The site on 7,8-dihydroneopterin aldolase posed a problem of mixed chemistry: a binder had to cover small nonpolar side chains on a largely helical surface while accommodating the amides and charged groups around them. The structures and binding effects described here were all computed, and they await experimental confirmation.

Target sequence: MPSSAPRSTPDRITVHGLTGHGYHGVYPPEREHGQTFRVDAVLELDTAPAAAGDDLTLTVHYGELAQQLHALLVGEPVDLLETLAQRLADCCLAYPVVDAVEITVHKPEVDLGVPADDVTVAIRRERQ

Starting nanobody (VHH): QVQLVESGGGLVQPGGSLRLSCAASGFTFSYAFMTWVRQAPGKGPEWIATILPNGFALYDDSTKGRFTISRDNAKNTLYLQMTSLKPEDTALYYCAKMRLPVSPRSLDNIDYRGPGTQVTVSS

The two are predicted to dock like this:
């Protein structure tokens, strides 16, 4: 068992339930009428350096990040939730202090032709 | 065919103001991340500001408070209002469309840019 090391959950900054009206999707009604998309973004980073110096430059300006993520939701449509999720992840990883991100994209208004509350795509991306 | 055409440049005295315009065509302007970049003689390009589809604006610290980016989606036009101009603001100013909706501060993310409009701040 050579890699069984003690673990702790990394420090996290989370933007929960960010919503926007977007036109993502392959089907004509989605492209024409749009729908609400909801995003959860969980950023993994070490928060200790920023806290030690009370230094915003060593962390994520989550207000600014939220605006950038929202702009993706209301911006240029993509066909796949997987593509949207990847772009949201790339936006978060553009902050050098972020080591990894988990993105969940929800379509709570989706019509599957059968009863369902939501469809989601969840991804994890790490800094390369 | 994407086209970006800047205007409004010229010669202005220190402390003066200018409003640059950029007429855009060939893409859905309202979805685009739109950016102003400048390049002074002998220097590399400098990012100034980006405005996002949702209207949120990001600024370089050196011009924040003096320069304002805005957009009119009905007219497919991007603006840069510049005030309190200084000789170091002398440069060729470019309008640009970003390639991807990420890294709104990065020059590497520019897809198309216009020919630029010259701003000269001099007595």

Residues were numbered sequentially along each chain, not by an antibody scheme. In the binder's CDR1, Tyr31 lay against the target's Gly75–Glu76–Pro77 loop, and Phe33 against target Ala71. In CDR2, Leu52, Phe56 and Leu58 lined the target helix from Glu64 to Ala71, while Asn54 hydrogen-bonded to target Gln67 and His70. In CDR3, Pro104 touched target Gln68, and Arg105 formed a salt bridge with target Glu64. Each variant was compared with its parent, the best design at that point. Mutations came in pairs, so their individual effects could only be inferred.

The Y31V/R105H change was predicted to hurt binding severely. The variant could not be placed reliably on the target. Valine offered less surface to the target loop than tyrosine, and a short, mostly neutral histidine was unlikely to preserve the salt bridge to target Glu64.

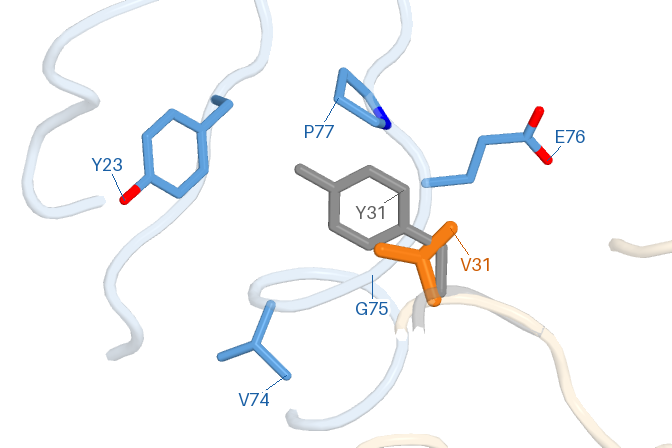
Y31V overlaid on the parent's pose near target Gly75, Glu76 and Pro77, with the old side chain gray, the new one orange and target residues blue. Dashes in these pictures mark polar contacts in a single prediction; the text follows the consensus of the predictions, so the two can differ.

With N54Y/P104Q, the binder was expected to bind far less readily, and no dependable binding mode emerged. A bulky tyrosine probably could not reproduce the hydrogen bonds from binder Asn54 to target His70 and to the side chain and backbone of Gln67. Losing the proline beside target Gln68 may also have loosened CDR3.

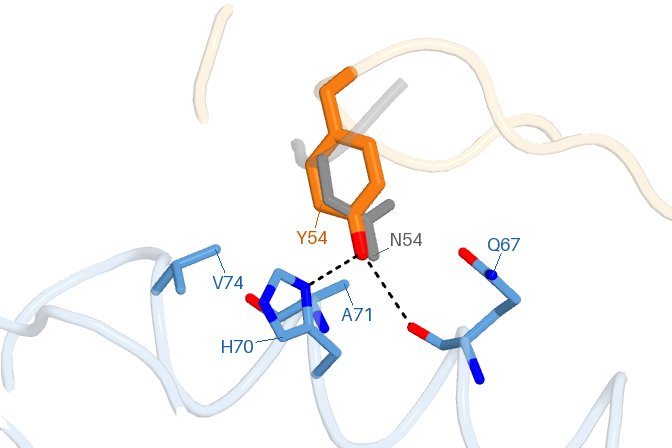
N54Y beside target Gln67, His70, Ala71 and Val74.

The predicted interface of Y31N/F56I was far worse than the parent's, and its geometry was uncertain. Two aromatic rings were removed, one from the target loop and one from target Glu64 and Gln67, and the smaller replacements plausibly covered too little surface.

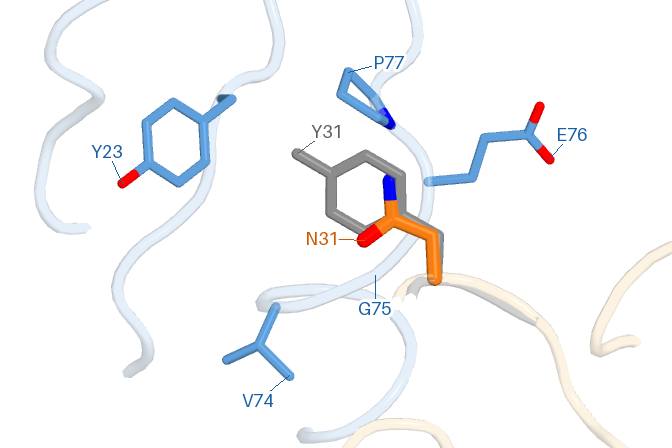
Y31N superimposed on the parent's pose, with target Tyr23 and Val74 to Pro77.

The N54M/L100F change appeared to weaken modelled binding. Binder Met54 rested on target Val74 but made none of the asparagine's hydrogen bonds. Binder Leu100 had grazed target Arg87, whereas Phe100 found no stable partner, and binder Leu52 also lost target Ala71. Added hydrophobicity seemed a poor exchange for directed polar contacts.

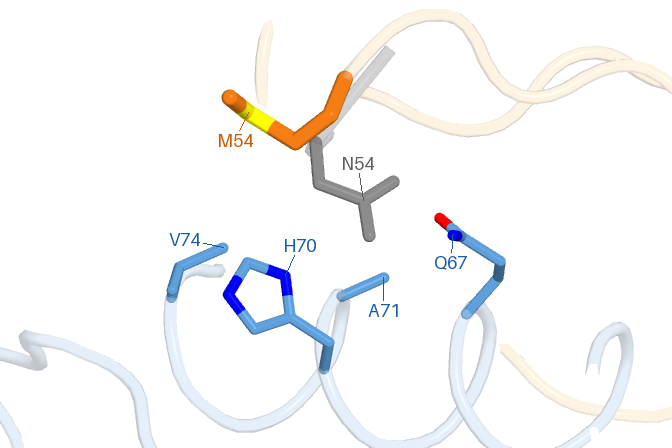
N54M with target Gln67, His70, Ala71 and Val74.

Carrying Y31R/G55D, the binder was predicted to bind more readily, and this variant became the parent. Binder Arg31 kept target Gly75 and Glu76, exchanged Pro77 for Tyr23, and added a main-chain hydrogen bond with the Glu76 backbone. Binder Lys97 gained a salt bridge to the same glutamate, and Leu100 settled against target Arg87. Binder Asp55 made no lasting contact, which suggested, without proving, that the long, positive arginine beside the acidic loop mattered more.

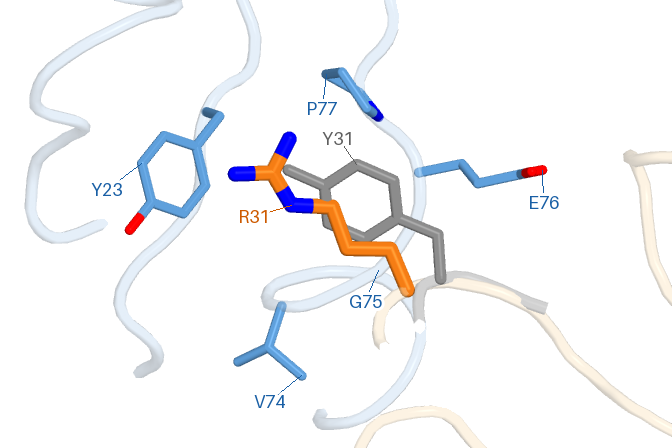
Y31R beside target Tyr23, Gly75, Glu76 and Pro77.

For F33Q/N54S, the computed interface was much poorer than the parent's. Binder Gln33 gave up the ring's nonpolar contacts with target Ala71 and Leu72, and the shorter Ser54 kept only hydrogen bonding to target Gln67. Binder Arg31 also lost its backbone bond. New contacts from binder Leu52 to target Gln67 and from binder Pro53 to target Val74 evidently did not compensate.

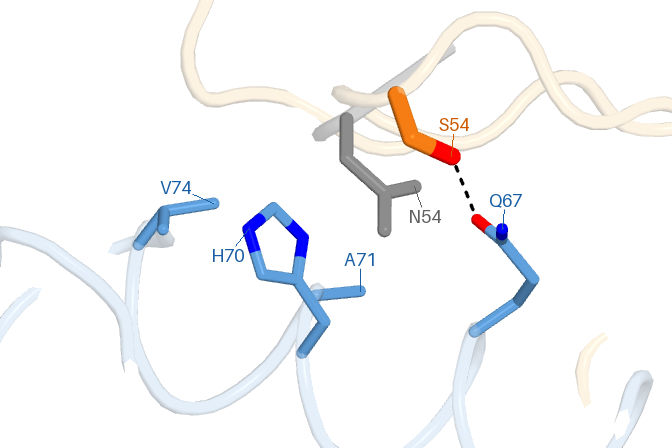
N54S with target Gln67, His70, Ala71 and Val74.

The L52I/P101Q change sharply reduced predicted binding and left no trustworthy pose. Binder Leu52 had fitted against target Gln68 and Ala71, where isoleucine's branch near the backbone may have been awkward. Binder Pro101 had only brushed target Arg87 and Asp90, but its rigidity may have helped shape CDR3.

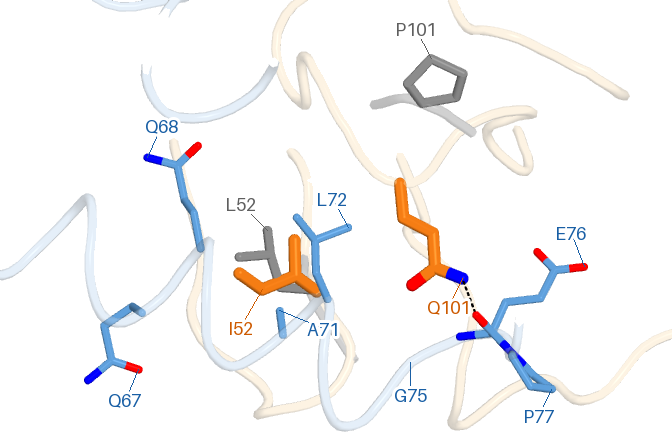
L52I/P101Q with target residues including Gln67, Gln68, Ala71 and Leu72.

With L58Q/M98V, the binder was expected to engage the target more readily, and both mutations were carried forward. Binder Leu58 had leaned on target Glu64 and Gln68; Gln58 both touched and hydrogen-bonded to Gln68, matching one amide with another. Binder position 98 made no stable target contact before or after. Elsewhere in CDR3, Pro101 replaced Pro104 against target Gln68, Arg99 approached the similarly charged target Arg87, and Arg105 lost its salt bridge, which thus appeared dispensable here.

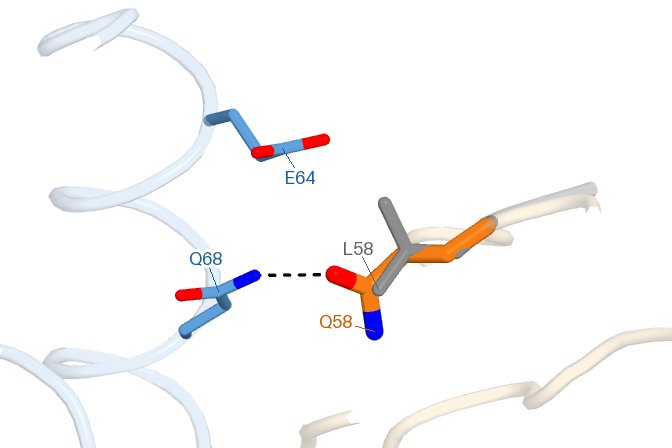
L58Q beside target Glu64 and Gln68.

The modelled interface of F27N/Q58N fell far below the parent's. Binder Asn58, one methylene shorter than glutamine, lost target Gln68 and touched Glu64 instead. Binder Phe27 had only skimmed target Glu76, yet in this variant binder Arg31 lost both target Tyr23 and Glu76. The phenylalanine may have supported the shape of CDR1.

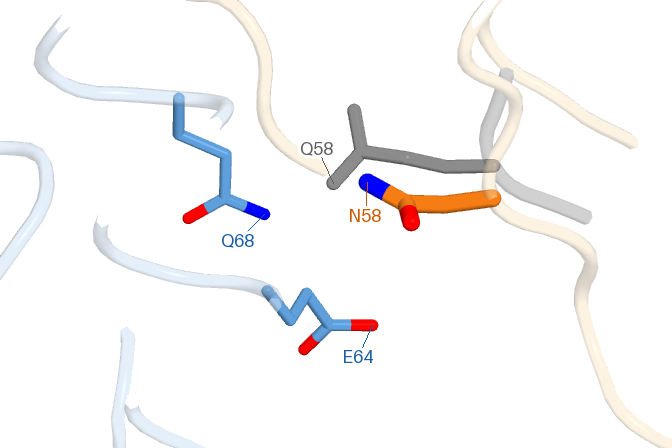
Q58N beside target Glu64 and Gln68.

The S103E/N109D change was predicted to help binding, and this variant became the parent. Neither binder position held a stable target contact before or after, so the contacts did not explain the gain.

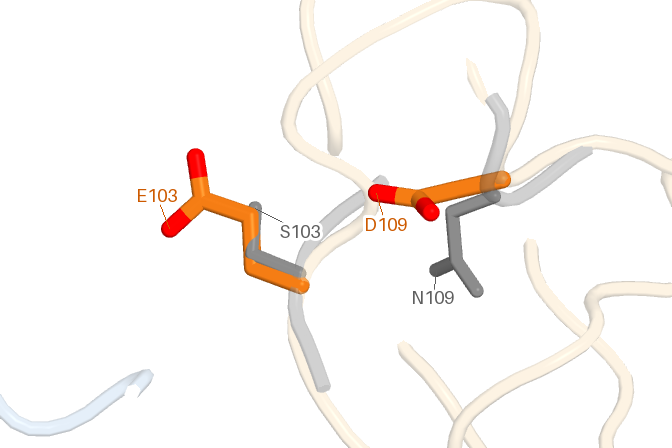
S103E/N109D, with no target residue near enough to be drawn.

Bearing Q58Y/R99Q, the binder was expected to bind less readily. Binder Tyr58 lost the hydrogen bond to target Gln68 and scarcely reached the helix. Binder Gln99 removed the like-charge pairing with target Arg87 but also the salt bridge that Arg99 made to target Asp90. The lost polar contacts probably outweighed both that relief and a new hydrogen bond from the backbone of binder Pro101 to target Gln68.

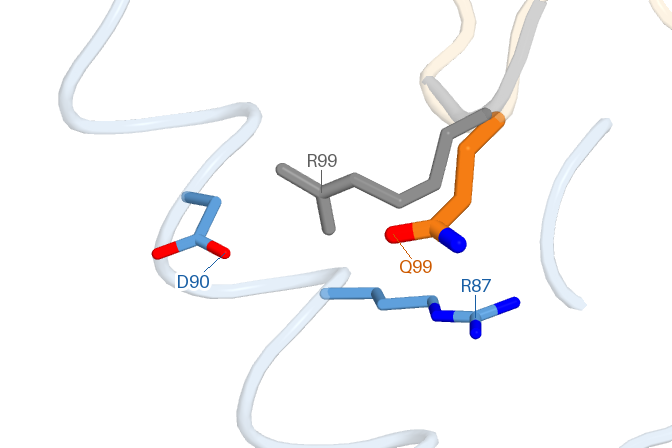
R99Q with target Arg87 and Asp90.

For R31K/L100Y, the predicted interface was worse than the parent's. Binder Lys31 reproduced the arginine's contacts, and Tyr100 stayed on target Arg87 while hydrogen-bonding to Asp90. The cost may have arisen farther away, since binder Gln58 and Pro101 both lost their packing against target Gln68.

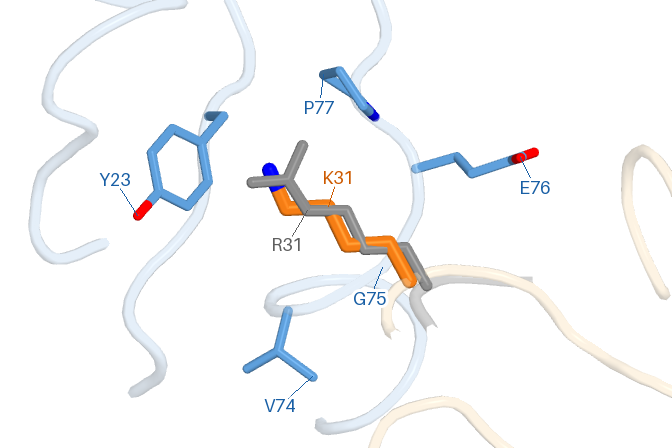
R31K beside target Tyr23, Gly75 and Glu76.

The R31Y/A32T change appeared to damage computed binding badly. Binder Tyr31 returned to target Pro77 at the expense of Tyr23 and the backbone bond, while binder Thr32 lost alanine's faint contact with target Glu76. Binder Lys97 and Leu100 also released target Glu76 and Arg87, respectively. This reversal of the earlier gains supported a role for the arginine, although the threonine could have contributed.

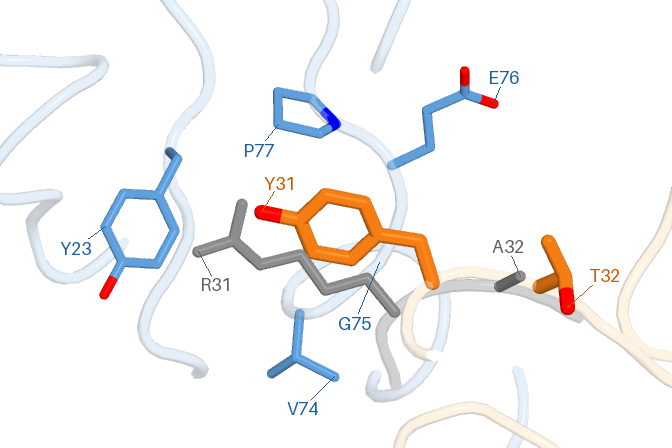
R31Y/A32T with target Tyr23 and Val74 to Pro77.

With R99D/V102L, the binder was predicted to bind less readily. Binder Asp99 forfeited the salt bridge to target Asp90 and sat near target Glu76, where repulsion was likely. Binder Val102 had nestled against target Cys91 and Ala94, whereas the larger leucine only grazed Asp90 and Ala94.

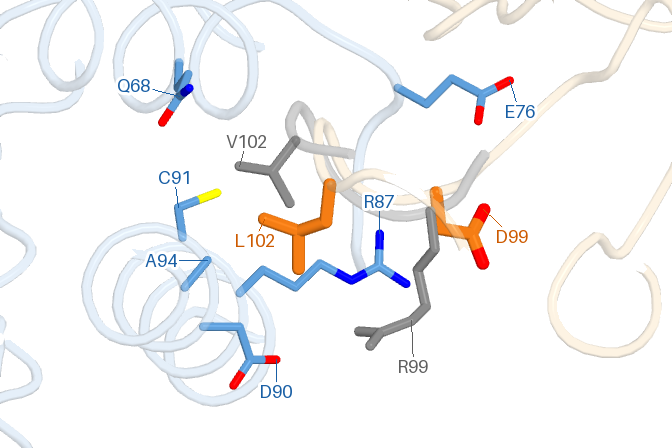
R99D/V102L with target Glu76, Arg87, Asp90, Cys91 and Ala94.

The computed interface of F33R/L52G was far inferior to the parent's, with no reliable placement. Binder Phe33 and Leu52 had together covered target Gln68, Ala71 and Leu72. Arginine presumably brought a charge to this largely nonpolar patch, while glycine left no side chain to cover it.

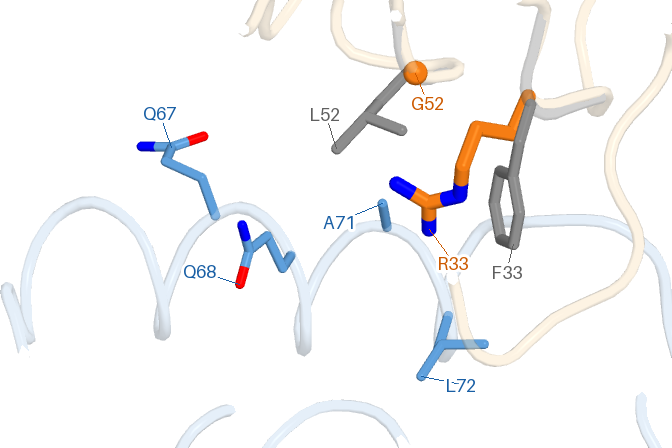
F33R/L52G overlaid on the parent's pose near target Gln67, Gln68, Ala71 and Leu72.

The Q58E/D108G change was predicted to hurt binding greatly. Binder Glu58 retained the glutamine's contacts with target Gln68, and binder position 108 had no stable partner in either form, so the contacts left the loss unexplained. Repulsion from nearby target Glu64 and a more flexible CDR3 were both possible.

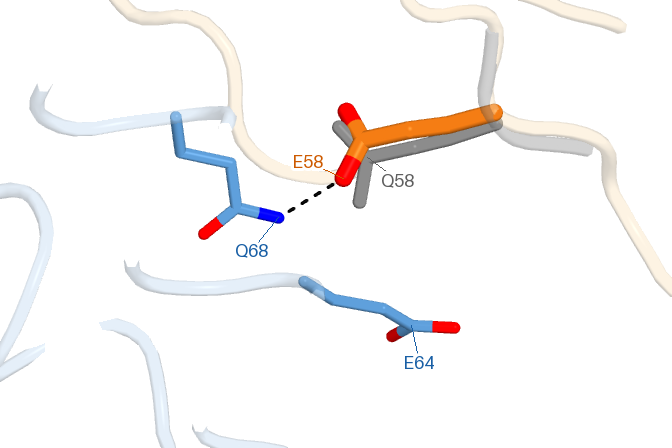
Q58E beside target Glu64 and Gln68.

The best design overall combined Y31R/G55D, L58Q/M98V and S103E/N109D. Its interface was modelled with confidence and was predicted to be far better than the starting one.

Final sequence: QVQLVESGGGLVQPGGSLRLSCAASGFTFSRAFMTWVRQAPGKGPEWIATILPNDFAQYDDSTKGRFTISRDNAKNTLYLQMTSLKPEDTALYYCAKVRLPVEPRSLDDIDYRGPGTQVTVSS

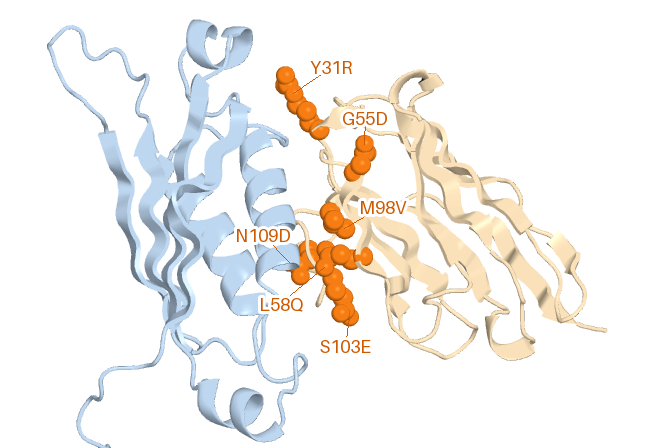
The whole final complex, with the target pale blue, the binder pale orange and side chains that differed from the start as orange spheres.

Within the limits of paired mutations, the predictions favored a nonpolar center, with binder Phe33 and Leu52 over target Ala71 and its neighbors, and aromatic Phe56 farther along the helix. Around it they favored amides of matching length: binder Asn54 for target Gln67 and His70, and binder Gln58 for target Gln68. Long basic side chains suited the acidic groups, with binder Arg31 and Lys97 at target Glu76 and binder Arg99 at target Asp90. The binder's aliphatic Leu100, Pro101 and Val102 completed the packing. The predictions disfavored variants that replaced binder Asn54, put polar groups at 27 or 33, altered Leu52, placed acids at 58 or 99, or added bulk at 100 or 102.